# Nanobody swaps against a bacterial DNA-binding transcriptional regulator

Target regulator: MKRLNRLVSLALLLSARRRLTADDAARHYGISVRTVYRDLSALEDAGFPLTGTPGDGYTLAEGAQLKGLAITPDEAEALVLAARIFQRDADDTLTNTLQGAVAKLESTLSIDARRRLKTHRATVRVASKKHEAGPLSLLLEAVHSRRVLRLTYDGINRGQTTERDVEPLGLLRIADSWMMPAWCRLRGEVRVFRSDRVRKAVPTGETFVEREGFTMADLVKRHAEEQAARRTA

Starting nanobody (VHH): QVQLVQSGGGLVQAGGSLRLSCAASVRLSSFSDMGWYRQAPGKQRELVADISGRGNTNYADSGKGRFTISRDNAKNTVYLQMNRLKPEDTAVYYCHAEIFFDWYKEAWGQGTQVTVSS

In silico complex, binder last:
């Protein structure tokens, strides 16, 4: 086996096993232990994050990529269906990401499971959304990264848009709409923004820190308190 | 569901006053925004005044200095006091709310006619 092919095979073997000793690899490839250590060093030099000791064996350290997952055909089928339903809410960016994830999941399925999934596509339909969902991928990214957004927000009359800088706290799926609780810098208070009324969202380049008393956790607590007050009123 | 029930309005001579009321069927929280809009025949609905959950007010130029918006959270009610009314103020007036209830509700009142005779 040529060395390049052996190095690729060794990387795959380390990914598939919890732990691999140099003796195990030497037996597997029919090479000396000295050659195995040279190969492991070459993988480490190439950026493979190895950890371990000669006595305990080697594994890939916690790295930048996800480890392989054991997923059943039923689990993959459920995730694919969920992705198809969610795509009606997604913008083009999120749709492309979801389609890539679905392709990877389908590649793990047996031929029979893939045939079943193809049948589901032909017989299970997801209705198109009546209204544009807004820039959901940008809103998600801004919540995650704590980025200040400049919103152009549609008022009650379509000719009455406003601009404001907001600090996105989270996203909520309510009925058929996405809602974004955010600190509104224009008003100096928390407001809930409807994603379908966001005409434009532009990162300002600024990040923010959540304000004490006005975090997403604080809003969840207040929501629970308001629901309790409704039941007693 | 959230309902807004309007009262007040009617016929008044120029220079007179009216007070519009709008009662919400649910508790108004510090996150709820309330406002008044009006629509004259053949025109788009336009903002008259709004009040934020924290009490910050905003007035359209057409009513600034003559109109006062206020809210009474204990009564779940928002008010529009309209003074020195002009024939140009004749319209159907609508209460509007964005209420922090079950995270978000939007509601409109049924509308009330305000007619200002010259």
């Amino acid at each position: 086996m040529k060395r390049l092919n052996r190095l690729v095979s060794l990387a795959l073997l380390l990914s598939a096993r919890r732990r691999l000793t140099a003796d195990d690899a030497a037996r597997h490839y029919g090479i000396s232990v000295r050659t195995v250590y040279r190969d492991l060093s070459a993988l480490e030099d190439a950026g493979f994050p190895l950890t371990g000791t000669p006595g305990d064996g080697y594994t890939l350290a916690e790295g930048a990529q996800l480890k392989g997952l054991a997923i059943t055909p039923d689990e993959a089928e459920a995730l694919v269906l969920a992705a198809r339903i969610f795509q009606r809410d997604a913008d083009d960016t999120l749709t492309n990401t979801l389609q890539g994830a679905v392709a990877k999941l389908e590649s793990t399925l047996s031929i029979d499971a893939r045939r079943r999934l193809k049948t589901h596509r032909a017989t299970v339909r997801v209705a198109s959304k009546k209204h544009e969902a807004g820039p959901l991928s940008l809103l998600l990214e801004a919540v995650h990264s704590r980025r200040v957004l400049r919103l152009t927000y549609d008022g009650i009359n379509r000719g009455q848009t406003t601009e404001r800088d907001v600090e996105p706290l989270g996203l909520l799926r309510i009925a058929d709409s996405w809602m974004m609780p955010a600190w509104c810098r224009l008003r100096g208070e928390v407001r809930v923004f409807r994603s379908d009324r966001v005409r434009k969202a532009v990162p300002t380049g600024e990040t923010f820190v959540e304000r004490e008393g006005f975090t997403m956790a604080d809003l969840v607590k207040r929501h629970a308190e308001e629901q309790a007050a409704r039941r007693t009123a | 569901q959230v309902q807004l029930v309007q009262s007040g309005g009617g016929l008044v001579q120029a220079g007179g006053s009216l007070r519009l009321s709008c009662a919400a069927s649910v508790r108004l929280s510090s996150f709820s925004d309330m406002g008044w809009y009006r629509q004259a025949p053949g025109k788009q609905r336009e903002l008259v005044a709004d009040i934020s959950g924290r009490g910050n007010t905003n007035y359209a130029d057409s009513g600034k200095g003559r109109f006062t918006i206020s809210r009474d959270n204990a009564k779940n009610t928002v008010y529009l006091q309209m003074n020195r009314l002009k024939p140009e103020d004749t319209a159907v007036y609508y209460c509007h709310a964005e209420i922090f209830f079950d995270w978000y509700k939007e509601a409109w009142g049924q509308g009330t006619q305000v007619t200002v005779s010259s």

The target site combined strands (including Leu172, Ile174 and Glu189 to Val192), a helical stretch from Met216 to Arg230, and loops carrying Ile156 and Arg187. Numbering is sequential along each chain, without an antibody scheme; residues up to 118 below are the binder's, and higher numbers are the target's.

All structures and binding changes came from computational modelling of the interface, and none was measured. Each variant was built on the parent, the best design up to that point.

## p.Ser52Asn/p.Glu98Gly/p.Phe101Tyr

In CDR2, Ser52 hydrogen-bonded to target Glu189. In CDR3, Glu98 formed salt bridges with target Arg191 and Arg197, and Phe101 lay against Arg230.

Engineered into the parent, these swaps greatly loosened predicted binding and were dropped. The model could not place the variant reliably. Losing the Glu98 charge was a plausible cause, though the three effects could not be separated.

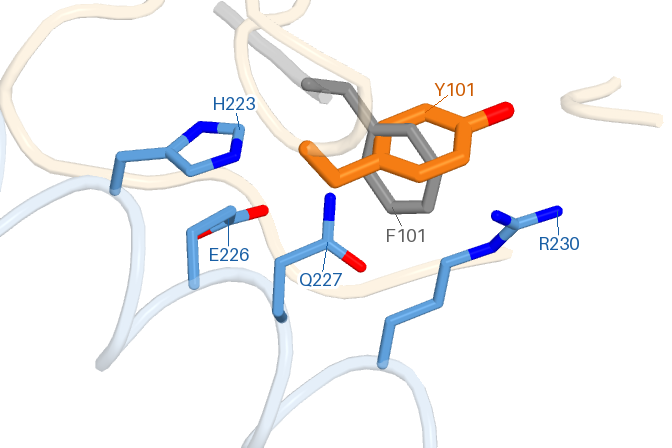
The p.Phe101Tyr swap near target His223, Glu226 and Arg230, with the old side chain gray, the new one orange and target residues blue. Here and below, any dashes link polar atoms that lie close in one sampled model; the text follows the consensus of the predictions, so the two can differ.

## p.Asn56Arg

Asn56 in CDR2 only grazed target Arg187.

With p.Asn56Arg, computed binding came out stronger, and the variant became the parent. Arg56 also just grazed Arg187, so the contacts did not explain the gain.

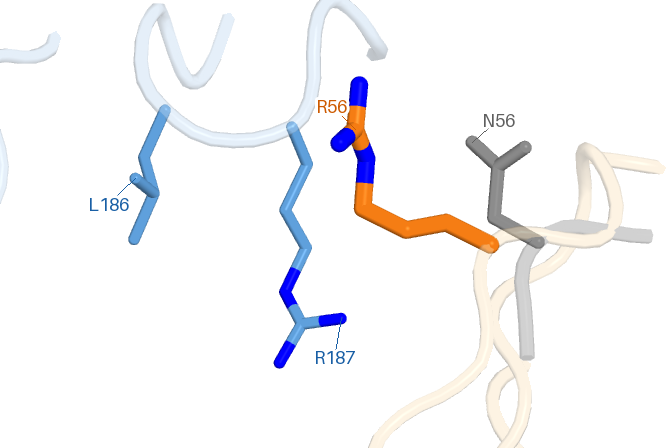
The p.Asn56Arg swap beside target Leu186 and Arg187.

## p.Asp50Leu/p.His96Phe/p.Asp102Glu

Asp50 in CDR2 brushed target Arg187. In CDR3, His96 rested on target Ile156 and Asp102 paired with Arg230.

Predicted binding went down sharply, and the parent was kept. No dependable binding arrangement emerged. Removing one acid, lengthening another or enlarging the ring beside Ile156 could each have disturbed the fit.

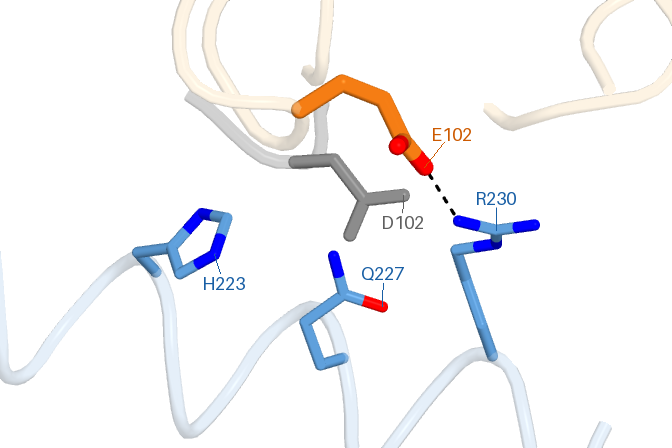
The p.Asp102Glu swap with target His223, Gln227 and Arg230.

## p.Asp33Leu

In the parent, Asp33 of CDR1 formed a salt bridge with target Arg191 but sat near the like charge of Glu189.

The prediction for this swap was reduced binding, so the parent stayed. Leu33 made only slight contact with Arg187 and Arg191. Despite some new packing elsewhere, binder Phe31 lost target Leu219 and Arg222, and Glu98 lost its bridge to Arg197. Leucine apparently gave up a charge pair without settling closely enough to compensate.

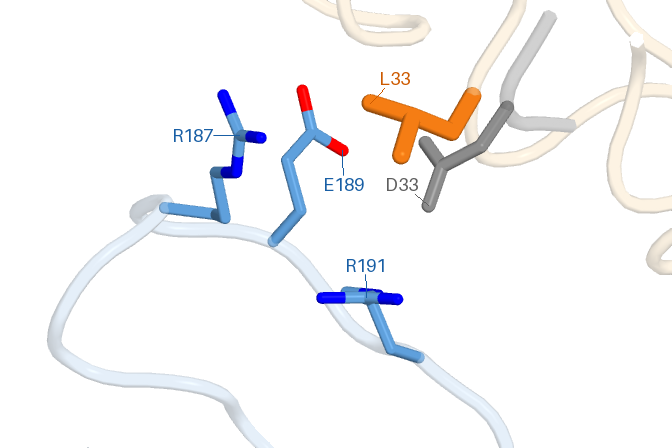
The p.Asp33Leu swap among target Arg187, Glu189 and Arg191.

## p.Asp33Leu/p.Ser52Gly/p.Phe100Leu

Asp33 paired with target Arg191 close to Glu189, Ser52 hydrogen-bonded to Glu189, and Phe100 in CDR3 leaned on Arg222.

With these swaps, the variant ranked above the parent in predicted binding and replaced it. Leu33 now packed against Arg191 and Leu100 against Val190, while Gly52 skimmed Arg187 and Glu189. Binder Gly53 and Arg56 gained backbone hydrogen bonds to Glu189 and Arg187, respectively, although the same Phe31 and Glu98 contacts were lost. Since Leu33 alone had hurt, smaller side chains at 52, 100 or both probably let the loops seat differently.

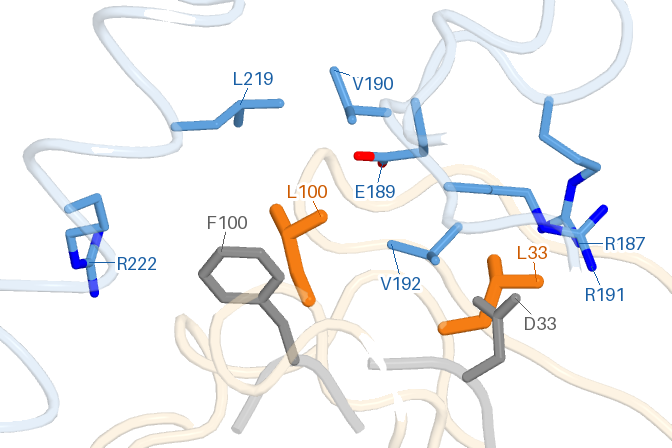
The p.Phe100Leu/p.Asp33Leu swaps with target Val190, Arg191, Leu219 and Arg222.

## p.Phe101Leu

Phe101 in CDR3 lay along target Arg222, His223 and Glu226, with a backbone hydrogen bond to His223.

Introduced into the parent, p.Phe101Leu tightened modelled binding and was carried forward. Leu101 kept that bond and the packing against Arg222 and Glu226, and added a backbone bond to Gln227. Binder Ser29 gained a backbone bond to Arg222, while Arg56 lost its bond to Arg187. The smaller side chain may have fitted the helix more easily.

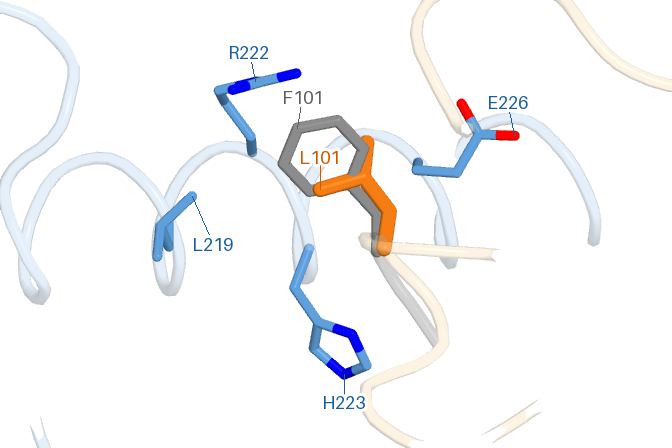
The p.Phe101Leu swap against target Leu219, Arg222, His223 and Glu226.

## p.Ile51Leu/p.Tyr104Gly/p.Glu106Pro

Ile51 in CDR2 lightly touched target Arg187. In CDR3, Tyr104 covered target Ile174 and Met179, and Glu106 bridged to Arg197.

With these swaps, predicted binding came out stronger, making this the new parent. Leu51 still grazed Arg187, Gly104 just reached Val192, and Pro106 had no lasting contact. Leu33 packing with Arg187 and the Leu101 bond to Gln227 also disappeared. These losses did not explain the improvement; glycine and proline might have favored a suitable CDR3 shape.

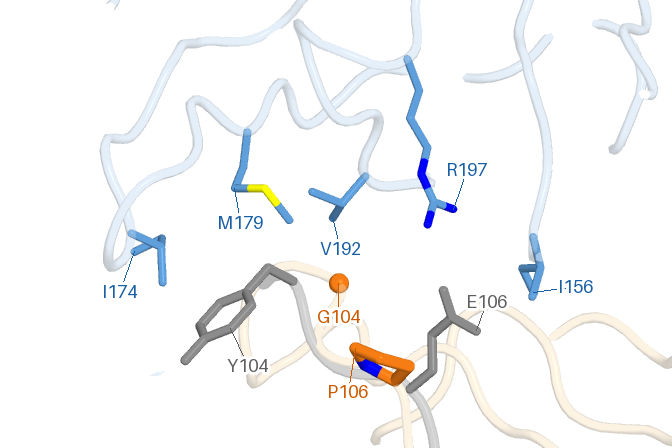
The p.Tyr104Gly/p.Glu106Pro swaps near target Ile174, Met179, Val192 and Arg197.

## p.Val26Gly/p.Gly52Asp/p.Arg56Lys

All three positions made light contacts: Val26 in CDR1 with target Glu226 and Arg230, Gly52 with Arg187 and Glu189, and Arg56 with Leu186 through Gly188.

Computed binding fell steeply, and the swaps were discarded. Gly26 had no stable contact and Lys56 stayed peripheral. Asp52 gained a salt bridge to Arg187 but pressed against Glu189, which lost its backbone bond with binder Arg54. Ser29 and Ser32 lost contacts too. Crowding two acids together was a possible cause.

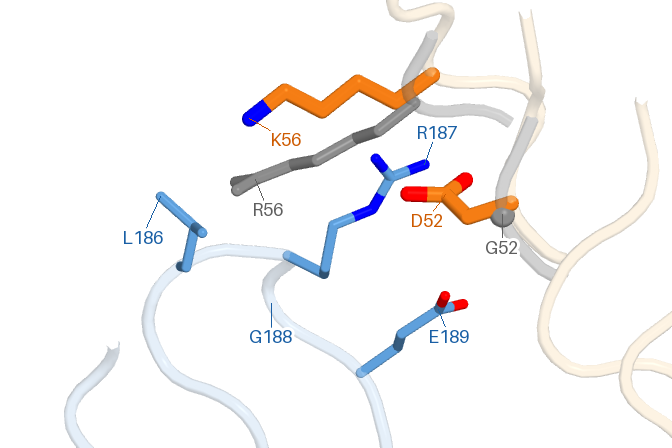
The p.Gly52Asp/p.Arg56Lys swaps beside target Leu186 through Glu189.

## p.Glu98Met

Glu98 in CDR3 held a salt bridge with target Arg191.

The predicted call was greatly reduced binding, and the parent stood. The model found no convincing placement. Methionine is similar in length but uncharged, so this single swap suggested that the charge pair anchored the interface.

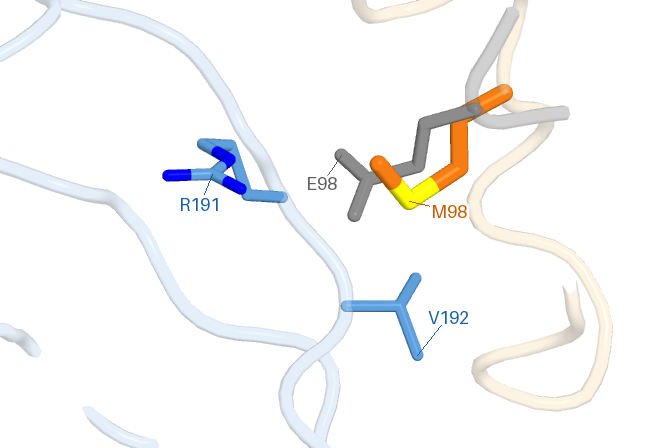
The p.Glu98Met swap, overlaid on the parent's pose, with target Arg191 and Val192.

## p.Arg27Asn/p.Gly52Asp/p.Asp102Tyr

Arg27 in CDR1 brushed target Glu226, and Gly52 skimmed Arg187 and Glu189. Asp102 hydrogen-bonded to target Gln227 and paired with Arg230.

With these swaps, the variant was expected to rank far below the parent as a binder and was set aside. Its bound position was uncertain. Both an acid beside Glu189 and the loss of the Asp102 charge were plausible liabilities.

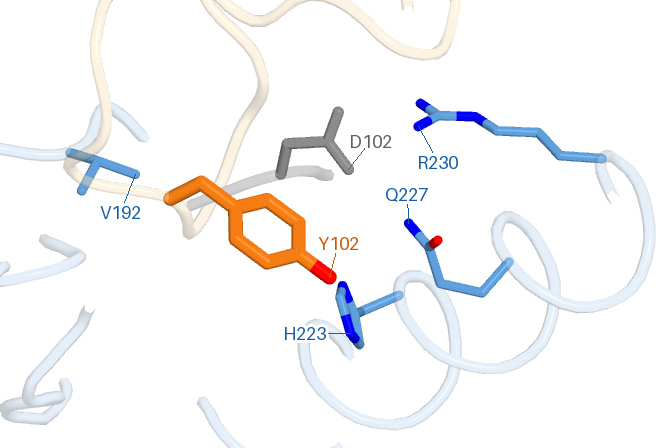
The p.Asp102Tyr swap, overlaid on the parent's pose, near target His223, Gln227 and Arg230.

## p.Ser30Arg/p.Gly53Tyr/p.Leu101Phe

Ser30 in CDR1 hydrogen-bonded to target Glu226, and Gly53 in CDR2 made a backbone bond to Glu189. Leu101 rested against target Arg222 and Glu226.

Built into the parent, these swaps severely loosened predicted binding and were not kept. Arg30 paired with Glu226 but approached the like charge of Arg230. Tyr53 reached Phe214 and Arg222, and Phe101 added packing against His223. Meanwhile, binder Ser29, Ser32 and Asp102 lost contacts with Arg222, Arg191 and Gln227, respectively. The added bulk may have displaced more useful interactions.

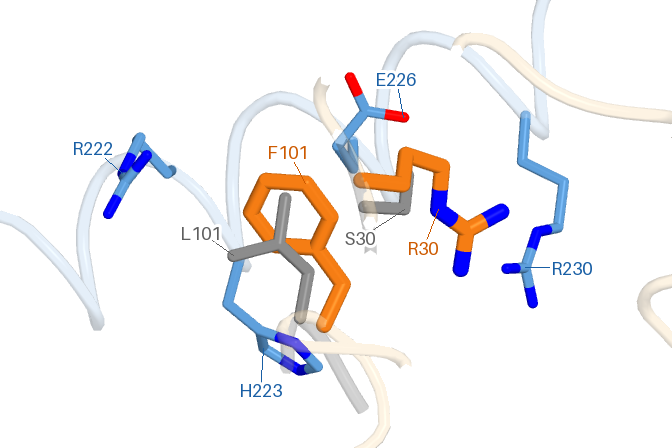
The p.Leu101Phe/p.Ser30Arg swaps with target Arg222, His223, Glu226 and Arg230.

## p.Arg27Lys

Arg27 in CDR1 made only glancing contact with target Glu226.

With p.Arg27Lys, modelled binding came out about equal, and the parent was retained. Lys27 had no persistent contact, while binder Arg56 gained a hydrogen bond to the target Leu186 backbone. Exchanging one base for another at the rim probably mattered little.

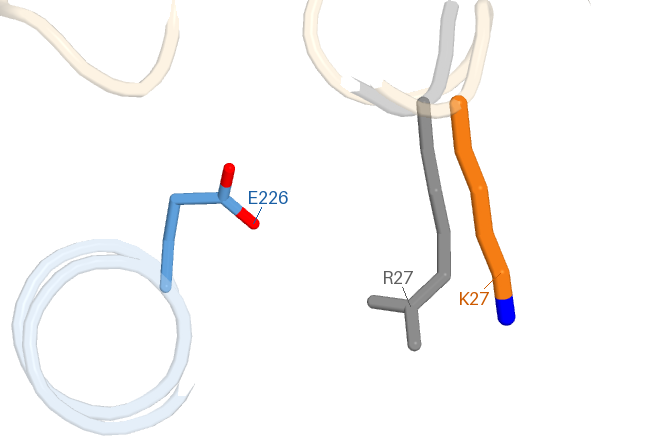
The p.Arg27Lys swap near target Glu226.

## p.Leu100Gly

Leu100 in CDR3 sat against target Val190 and Leu219, spanning strand and helix.

Predicted binding dropped heavily, so leucine stayed. No reliable complex was obtained. Removing the side chain presumably left a hydrophobic gap and may have made the loop more flexible.

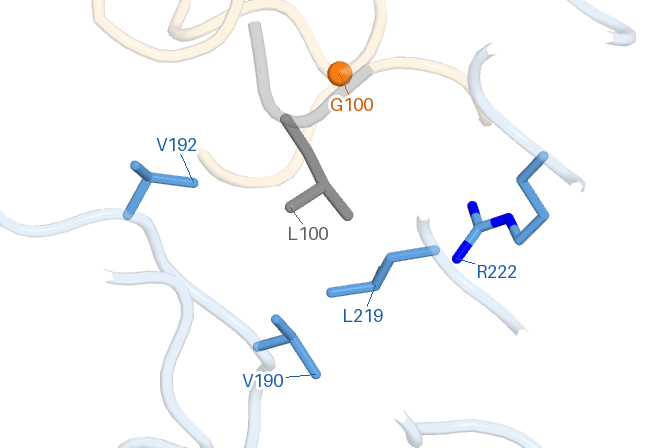
The p.Leu100Gly swap, overlaid on the parent's pose, with target Val190, Val192, Leu219 and Arg222.

## p.Leu33Asp/p.Arg56Asn/p.Leu101Phe

These swaps restored three starting residues. Leu33 lay against target Arg191, Arg56 grazed Leu186 through Gly188, and Leu101 contacted Arg222 and Glu226.

The prediction was much weaker binding, and the parent remained. Asp33 paired with Arg187, Asn56 brushed it, and Phe101 kept Arg222 and the His223 bond but lost Glu226. Binder Ser29, Ser32 and Leu100 also lost contacts. This agreed with the earlier single swaps at 56 and 101, although each reversal's share was unknown.

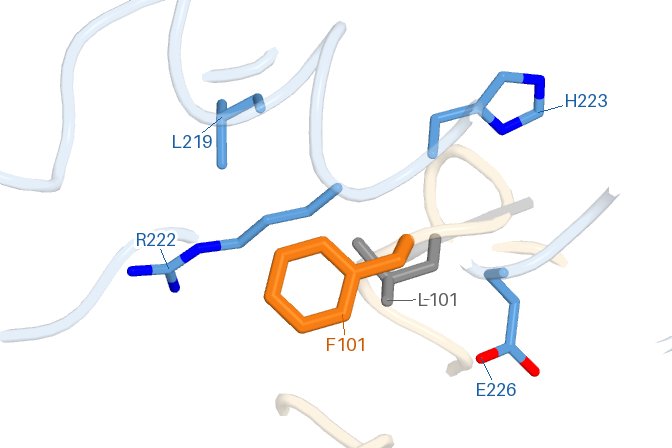
The p.Leu101Phe swap beside target Leu219, Arg222, His223 and Glu226.

## The resulting design

The best design carried p.Asp33Leu/p.Ile51Leu/p.Ser52Gly/p.Asn56Arg/p.Phe100Leu/p.Phe101Leu/p.Tyr104Gly/p.Glu106Pro. It was predicted to bind far better than the start, with a confidently modelled interface.

Final sequence: QVQLVQSGGGLVQAGGSLRLSCAASVRLSSFSLMGWYRQAPGKQRELVADLGGRGRTNYADSGKGRFTISRDNAKNTVYLQMNRLKPEDTAVYYCHAEILLDWGKPAWGQGTQVTVSS

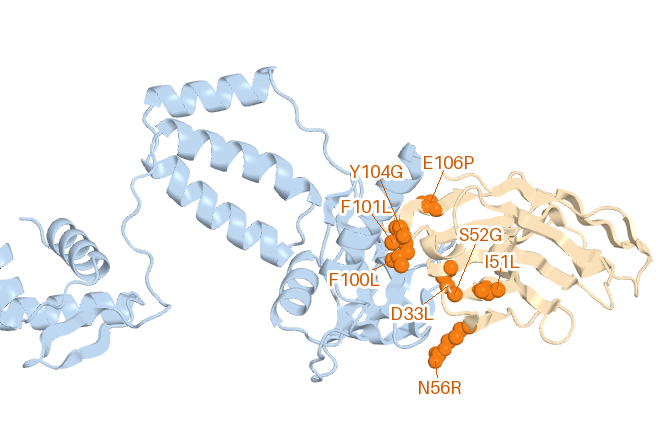
The whole final complex, with the target pale blue, the binder pale orange and side chains that differ from the start as orange spheres.

## What the predictions favored

The predictions favored a hydrophobic CDR3 center flanked by acids. Binder Trp103, never swapped, lay among target Leu172, Ile174, Pro181, Met216, Leu219, Val220 and His223. Leucine suited position 100 over Val190 and Leu219, and outperformed phenylalanine at 101. Glu98 paired with target Arg191, Asp102 with Arg230 and CDR2's Asp50 with Arg187, though only Glu98 was tested alone. Binder Tyr37, His96 and Trp108 gathered around target Ile156.

In CDR2, the favored design had glycines at 52 and 53 beside target Glu189, and arginine at 56. CDR1's Leu33 was accepted only alongside Gly52 and Leu100. The clearest things to avoid were removing the charge at 98 or the side chain at 100. Combined swaps also argued against an acid at 52 and added bulk at 30 and 53, even where these created new contacts.